The target is an antitoxin Xre/MbcA/ParS-like toxin-binding domain-containing protein from Variovorax.

Target sequence: MRAGAVDEWFKASRLPRKKDLQLALSLNASMLSRAHAEKPLDPVVTERMFRQADLLVRATEVFGEDGPTWMAAPHPLLDGKAPAEFATNEFGGEKVRSILNAIEHGGVV

Starting minibinder sequence: SIKFDPKTPRGKAILELAKRSIKGKLKALKLARKKKKKLSKKLIKLIFITIGLHLDHLKQNFEEKEFKKIVKGIIAS

Predicted structure:
Amino acid sequence: MRAGAVDEWFKASRLPRKKDLQLALSLNASMLSRAHAEKPLDPVVTERMFRQADLLVRATEVFGEDGPTWMAAPHPLLDGKAPAEFATNEFGGEKVRSILNAIEHGGVV
Amino acid sequence: SIKFDPKTPRGKAILELAKRSIKGKLKALKLARKKKKKLSKKLIKLIFITIGLHLDHLKQNFEEKEFKKIVKGIIAS
Repeated sequence: MRAGAVDEWFKASRLPRKKDLQLALSLNASMLSRAHAEKPLDPVVTERMFRQADLLVRATEVFGEDGPTWMAAPHPLLDGKAPAEFATNEFGGEKVRSILNAIEHGGVV
Repeated sequence: SIKFDPKTPRGKAILELAKRSIKGKLKALKLARKKKKKLSKKLIKLIFITIGLHLDHLKQNFEEKEFKKIVKGIIAS
């Protein structure tokens, strides 16, 4: 995945803060600059980006316009971390997904 | 930059990830239309930009001729 593709996705995503995405991907601000737009991202960073994108789609399905805000807000079941911050690996992603499923099906979270 | 053959283990893994994600999202859009469920403009946009990430990843990992064949195959199925 190109670094420029992450920046393009962010600008269209309505996530409130680019810094939160950069931290979730372990990228600094210079890596998403126009000067690096054509550089390939590390496979681990690419996997993290796909997870963030899929979780945001899922959160938007559950919460509508509040989906991006929910992904960025601290959650008590995630050790006080935001869902985006918690979902840096497959385990964290599955936990976030299970919370979203519980909310959608009338569960208390 | 390394380009993969879609028949190699690495090429298959990249292809299967993209196929699953793109087809699943297109299927969700088709199902919503069939049920006459109104999806928000924001959700539709988010689905399409996320498909765009997978297309960028496929374009980066496969030669242009293979990339075009792969995309045609995903849309046709």

Every structure and outcome here is a computed prediction, and nothing has been measured.

## Design 1: Asp56

What happens on swapping the binder's aspartate 56 to tyrosine? The aspartate touches the target's Ala5 and holds its Arg2 through a salt bridge and a backbone hydrogen bond.

The result is a large predicted loss, so the starting design remains the incumbent, the best so far. The variant cannot be placed reliably on the target. A bulky neutral ring is probably a poor substitute for a carboxylate beside arginine.

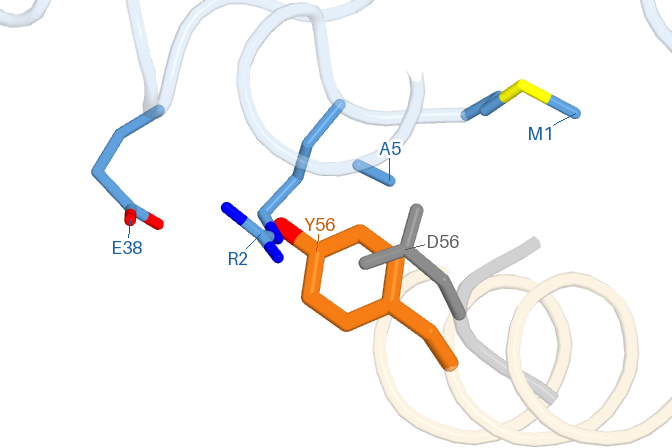
Aspartate 56 (gray) to tyrosine (orange), overlaid on the earlier pose, with target Met1, Arg2 and Ala5 in blue. Only one of the repeated predictions is pictured each time, with dashes for its possible hydrogen bonds; the text counts only contacts that most of the models share.

## Design 2: Lys42

The binder's Lys42 lies against the target's like-charged Arg14 and hydrogen-bonds to the backbone of its Glu65. What does swapping lysine 42 to leucine do?

It is predicted to be tolerated, with no gain, and the incumbent stays. Leucine touches target Arg14, Thr60, Glu65 and Pro68. Extra packing and relief from repulsion may offset the lost hydrogen bond.

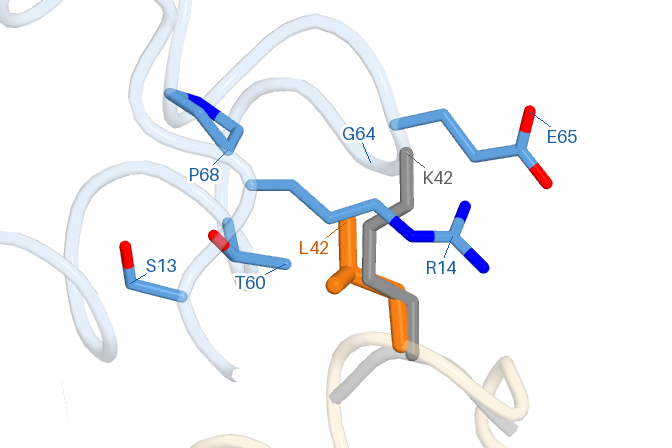
Lysine 42 to leucine, with target Arg14, Thr60, Glu65 and Pro68.

## Design 3: Ser21

How does the binder respond to swapping serine 21 to alanine? This first-helix serine only grazes target Asp54.

The design outperforms the incumbent in silico and replaces it. Alanine makes no lasting target contact. Elsewhere, binder His57 trades packing on target Met1 for a backbone hydrogen bond, and binder Thr50 loses its hydrogen bond to target Trp9. These shifts do not explain the gain, though alanine's preference for helices may steady the fold.

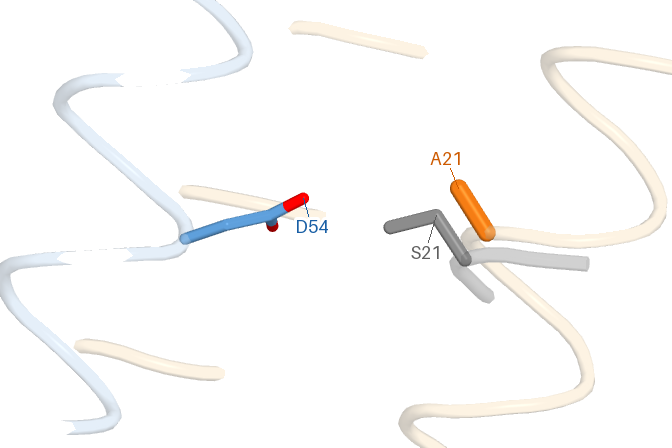
Serine 21 to alanine, with target Asp54.

## Design 4: Gly24 and His57

What follows from swapping glycine 24 to methionine and histidine 57 to phenylalanine? The binder's glycine has no stable target contact, while its histidine touches target Thr46 and Phe50 and hydrogen-bonds to the Met1 backbone.

The pair is predicted to weaken binding and is dropped. Met24 stays off the target. Phe57 rests against target Met1, Thr46 and Phe50 but cannot make the hydrogen bond. Either swap could be responsible.

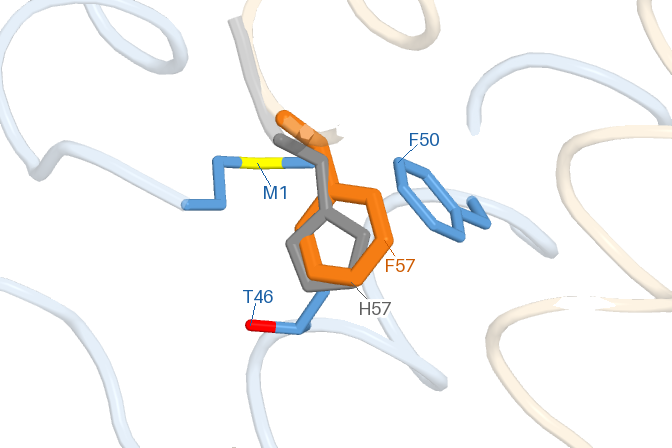
Histidine 57 to phenylalanine, with target Met1, Thr46 and Phe50.

## Design 5: Lys25 and Ile49

Binder Lys25 forms a salt bridge with target Asp54, and binder Ile49 sits against target Trp9, Ala12 and Ser13. What comes of swapping lysine 25 to serine and isoleucine 49 to alanine?

Predicted binding is essentially unchanged, and neither swap is kept. Ser25 loses touch with the target, and Ala49 only brushes it. Binder Thr50 regains its hydrogen bond to target Trp9, which may compensate, or the lost contacts may matter little.

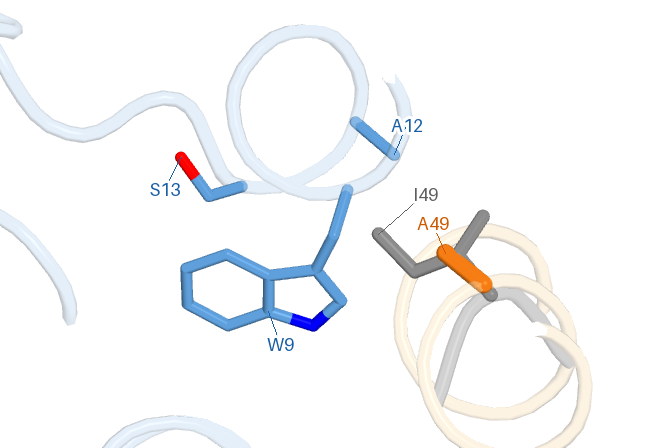
Isoleucine 49 to alanine, with target Trp9, Ala12 and Ser13.

## Design 6: Leu53 and Gln60

What is the effect of swapping leucine 53 to tyrosine and glutamine 60 to aspartate? The binder's leucine nestles among target Met1, Ala5, Trp9, Met49 and Phe50, and its glutamine touches target Met1 and Arg2.

The combination is predicted to be severely damaging and is discarded. No trustworthy bound arrangement emerges. Tyrosine may be too large and polar for this hydrophobic pocket, but its effect cannot be separated from the aspartate's.

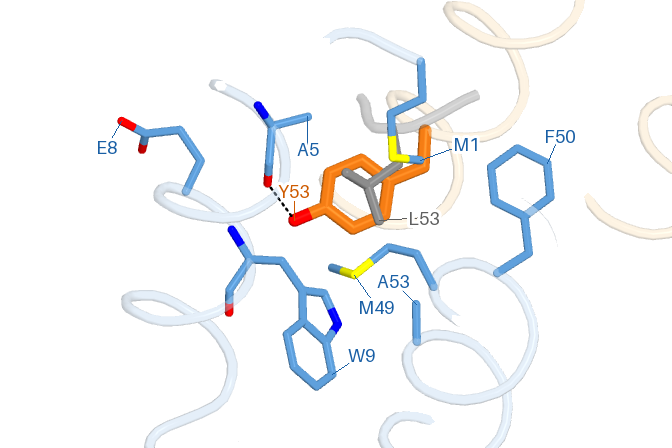
Leucine 53 to tyrosine, with target Met1, Ala5, Trp9, Met49 and Phe50.

## Design 7: Ala13

Ala13, in the binder's first helix, makes no consistent contact with the target. How does swapping alanine 13 to phenylalanine fare?

It underperforms in silico, and the incumbent stands. The ring finds no target partner either, so the contacts leave the loss unexplained.

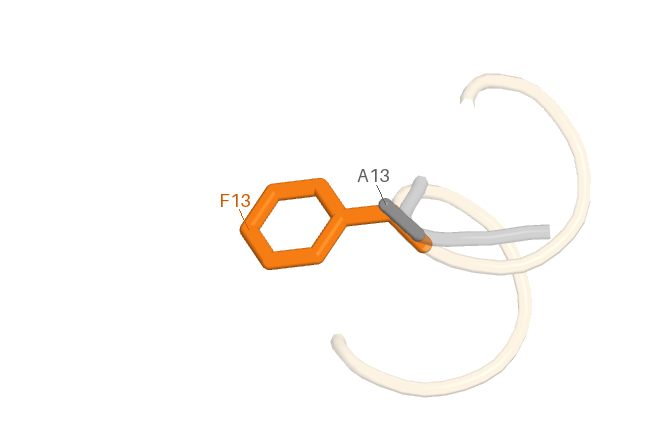
Alanine 13 to phenylalanine, with no target residue near enough to draw.

## Design 8: Leu43

What does swapping leucine 43 to glutamine do? This leucine, in the binder's second helix, leans on target Thr60 and Glu61.

The swap brings a predicted loss and is not kept. Glutamine hydrogen-bonds to the backbone of target Thr60 but gives up the leucine's packing. The new bond probably does not repay the lost nonpolar contact.

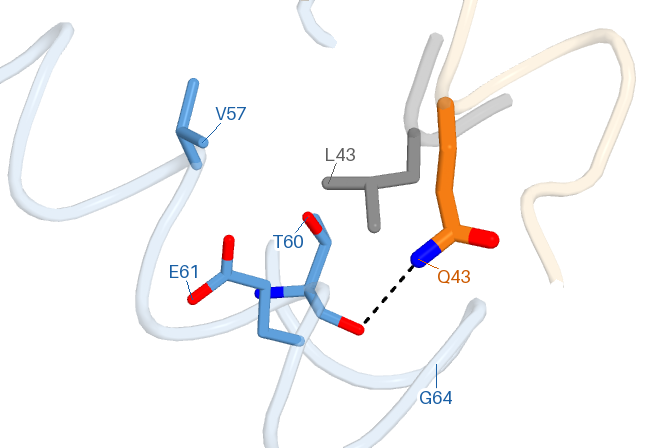
Leucine 43 to glutamine, with target Val57, Thr60 and Glu61.

## Design 9: Gly24

Binder Gly24 has no regular partner on the target. What happens when glycine 24 to methionine is the only swap?

It is predicted to weaken binding, so glycine stays. Methionine does not engage the target, and binder Lys42 loses its packing against target Glu65. The added bulk may disturb the binder's own helices, and it could account for the loss in design 4.

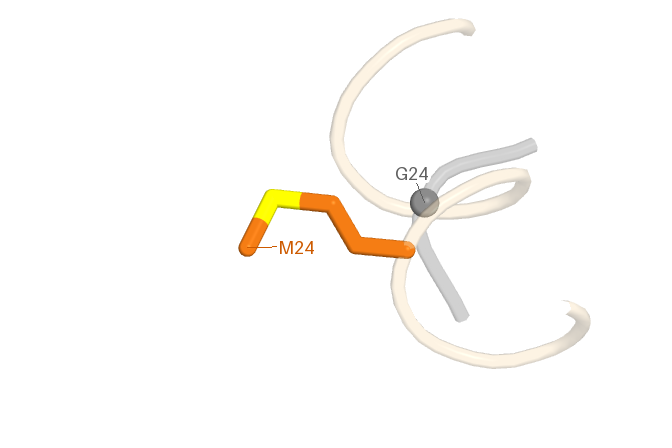
Glycine 24 to methionine, with no target residue close enough to show.

## Design 10: Leu43

How does swapping leucine 43 to glutamate play out, where the binder's leucine meets target Thr60 and Glu61?

The design underperforms the incumbent in silico and is set aside. Glutamate touches only Thr60, and binder Lys42 loses its salt bridge to target Glu65. Nearby target acids may repel the new charge, but neutral glutamine also lost ground, so removing the hydrophobic side chain is the likelier shared cause.

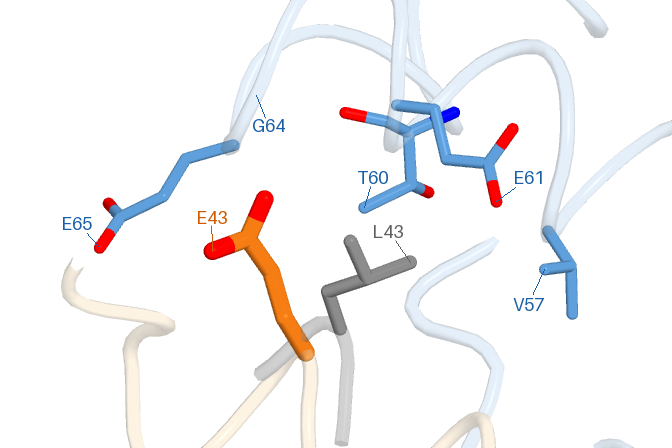
Leucine 43 to glutamate, with target Thr60, Glu61 and Glu65.

## Design 11: Asp56

With Ala21 now in the binder, what does swapping aspartate 56 to tyrosine do? The aspartate still touches target Ala5 and makes its salt bridge and backbone hydrogen bond with target Arg2.

The swap is predicted to weaken binding greatly and is rejected. This time tyrosine can be placed, lying against Arg2 and Ala5 without either polar interaction. Simple contact apparently cannot replace the aspartate's charge and hydrogen bonding.

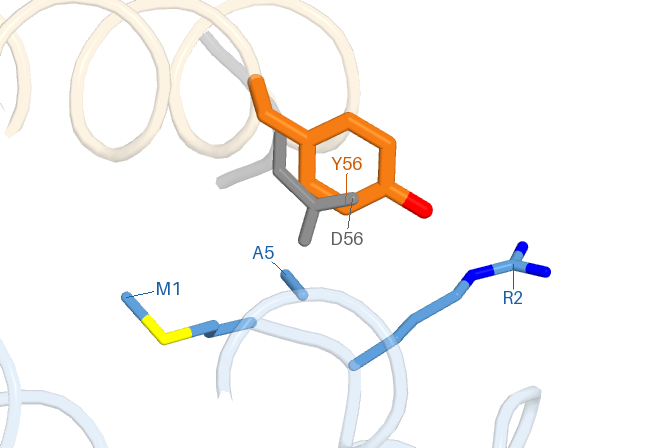
Aspartate 56 to tyrosine, with target Met1, Arg2 and Ala5.

## Design 12: Leu17 and Thr50

Binder Leu17 touches target Phe50, and binder Thr50 touches target Ala53. What results from swapping leucine 17 to phenylalanine and threonine 50 to asparagine?

The design is level with the incumbent in silico and is not adopted. Phe17 keeps the leucine's contact, while Asn50 hydrogen-bonds to target Trp9 and the Ala53 backbone. Losses elsewhere, including binder His57's hydrogen bond to target Met1, may cancel any benefit.

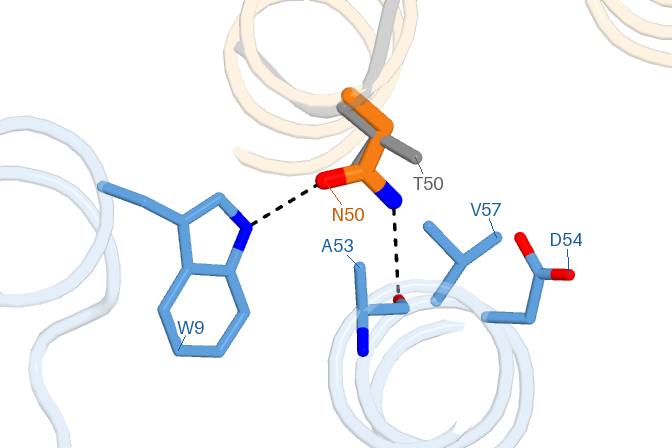
Threonine 50 to asparagine, with target Trp9 and Ala53.

## Design 13: Lys25

What about swapping lysine 25 to histidine, where the binder's lysine pairs with the charge of target Asp54?

This is predicted to be damaging, and lysine stays. Histidine hydrogen-bonds to Asp54 and touches target Val57, but the salt bridge is gone. Design 5 lost that bridge without a net penalty, so an awkward fit of the ring may matter more than the missing charge.

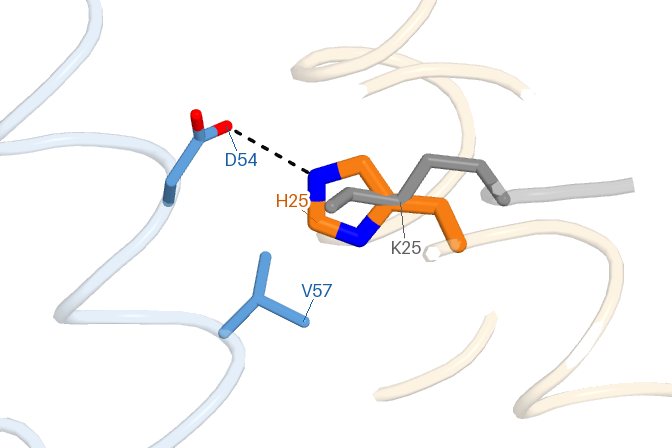
Lysine 25 to histidine, with target Asp54 and Val57.

## Design 14: Leu43 and His54

Binder Leu43 rests on target Thr60 and Glu61, and binder His54 on target Phe50. What follows from swapping leucine 43 to proline and histidine 54 to asparagine?

The design underperforms by a wide margin in silico and is dropped, with no dependable model of the complex. Proline lacks a backbone amide hydrogen and may disrupt the binder's second helix, although the asparagine could also contribute.

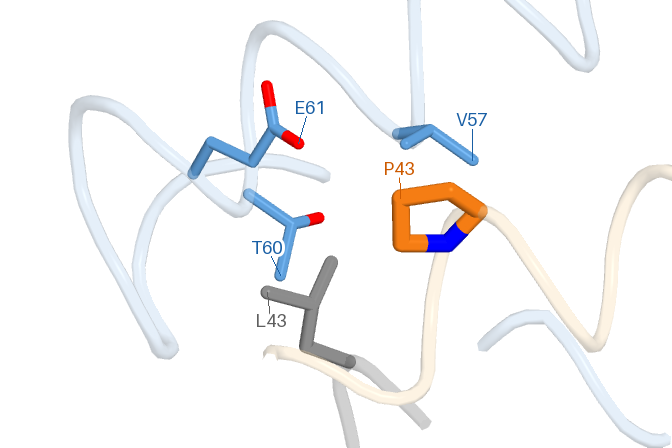
Leucine 43 to proline, overlaid on the earlier pose, with target Val57, Thr60 and Glu61.

## Design 15: Thr50

How does swapping threonine 50 to valine turn out? In the incumbent, this threonine sits against target Ala53.

A large predicted loss follows, and threonine stays. Valine touches target Trp9 and Ala53, while binder Lys42 and Lys45 lose contacts with target Glu65 and Ala12, respectively. Valine is shaped like threonine but lacks the hydroxyl, and polar asparagine was tolerated in design 12, so polarity probably matters here. That reading is tentative, since the incumbent's threonine shows no hydrogen bond to Trp9.

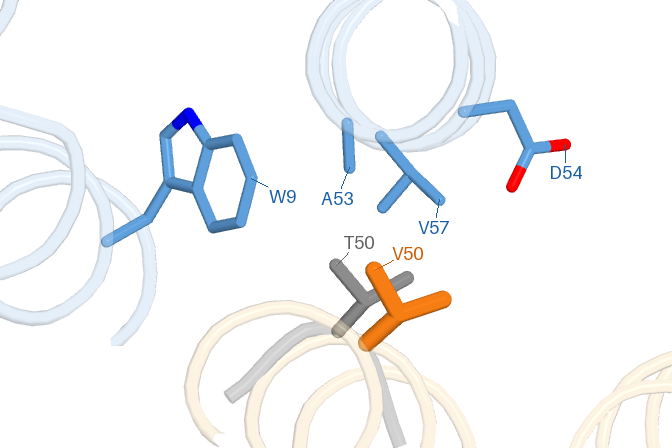
Threonine 50 to valine, with target Trp9 and Ala53.

## Design 16: Ile49 and His54

Binder Ile49 contacts target Trp9, Ala12 and Ser13, and binder His54 contacts target Phe50. What comes of swapping isoleucine 49 to alanine and histidine 54 to tyrosine?

The pair is predicted to be advantageous, and this design becomes the incumbent. Ala49 only skims target Trp9 and Ala12. Tyr54 keeps the Phe50 contact and adds a hydrogen bond to target Asp54, while binder Thr50 recovers its bond to target Trp9. These bonds may explain the gain, but neither swap is tested alone.

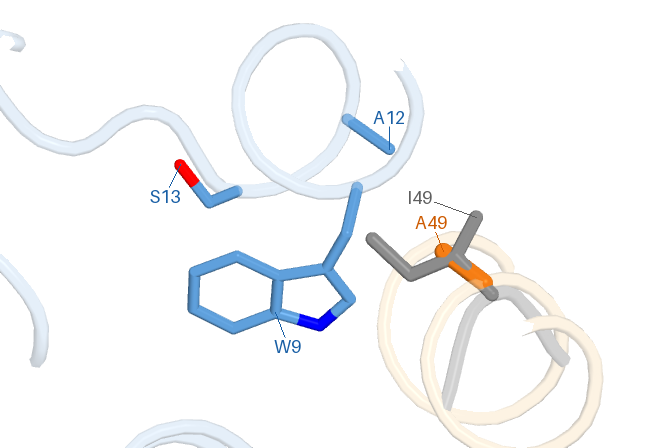
Isoleucine 49 to alanine, with target Trp9, Ala12 and Ser13.

## Design 17: Ala28 and Tyr54

What happens on swapping alanine 28 to leucine and tyrosine 54 to histidine? The binder's alanine has no lasting target contact, whereas its tyrosine engages target Phe50 and Asp54.

Predicted binding holds about steady, and the incumbent is retained. His54 touches Phe50 without bonding to Asp54. Leu28 reaches target Glu61, which also gains a salt bridge from binder Lys37. The new contacts may compensate, or the tyrosine's hydrogen bond may be dispensable.

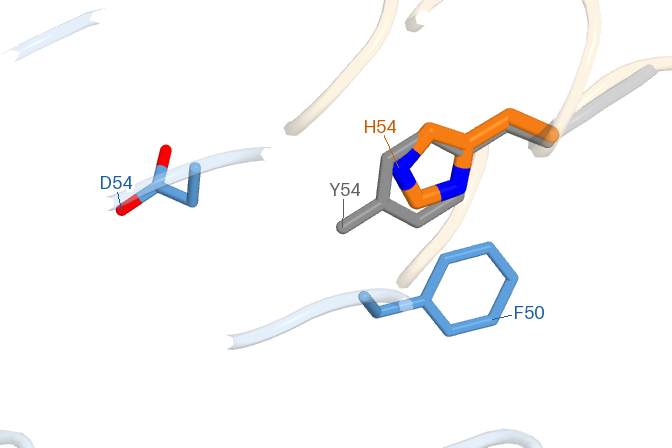
Tyrosine 54 to histidine, with target Phe50 and Asp54.

## Design 18: Ala13

Binder Ala13 still has no stable target contact. How does swapping alanine 13 to phenylalanine fare in the present incumbent?

Here it is predicted to be tolerated, though it brings no gain and is not kept. The ring again stays clear of the target. The contrast with design 7 suggests that its effect depends on the rest of the binder, in a way the contacts do not reveal.

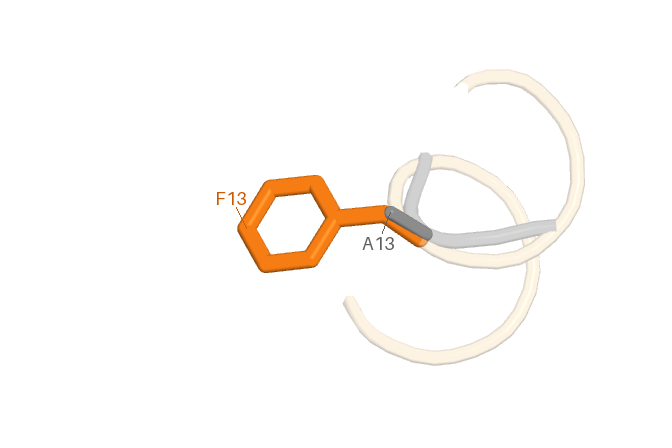
Alanine 13 to phenylalanine, with no target residue within drawing range.

## Design 19: Arg10 and Leu17

What is the effect of swapping arginine 10 to lysine and leucine 17 to aspartate? The binder's arginine has no consistent target partner, and its leucine touches target Phe50.

There is no clear predicted gain or loss, so the incumbent stays. Neither new residue holds a contact with the target. Leu17 seems expendable, perhaps because the binder's second helix also covers Phe50.

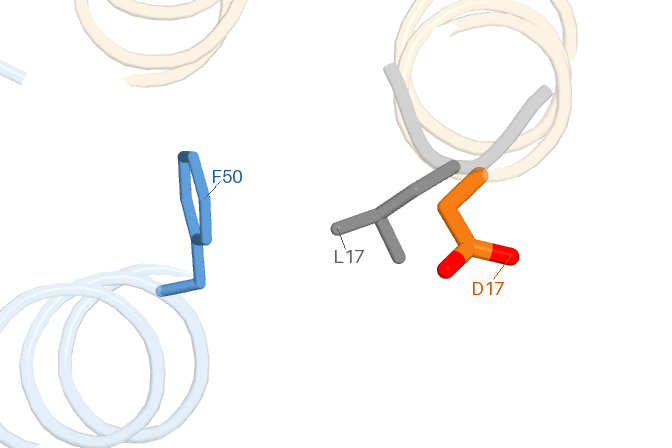
Leucine 17 to aspartate, with target Phe50.

## What the predictions favor

The best overall is design 16, which far outperforms the start in silico. It carries serine 21 to alanine, isoleucine 49 to alanine and histidine 54 to tyrosine.

Final sequence: SIKFDPKTPRGKAILELAKRAIKGKLKALKLARKKKKKLSKKLIKLIFATIGLYLDHLKQNFEEKEFKKIVKGIIAS

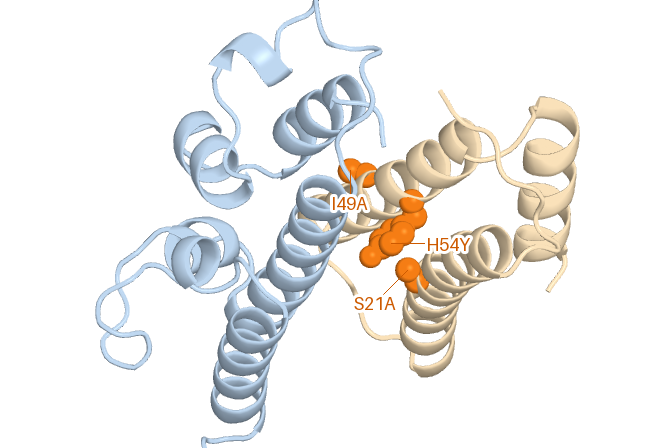
The final complex, with the target pale blue, the binder pale orange and the side chains that differ from the start as orange spheres.

The binder's second helix carries most of the modelled interface. The predictions favor aspartate at 56 to pair with target Arg2, hydrophobic leucine at 43 against target Thr60 and Glu61, and a small polar side chain at 50 beside target Trp9. Leucine appears to suit position 53, in the pocket around target Trp9 and Phe50, though it is changed only in a pair. Binder Leu46 and Ile47 cover target Val57 but are untested.

Tyrosine at binder position 54, reaching target Phe50 and Asp54, is favored together with alanine at 49. In the first helix, alanine is preferred to serine at 21. Positions 17 and 42 look more permissive.

The predictions argue against tyrosine at 56, valine at 50, glutamine or glutamate at 43, methionine at 24 and histidine at 25. On the less direct evidence of paired swaps, they also discourage tyrosine at 53 and proline at 43.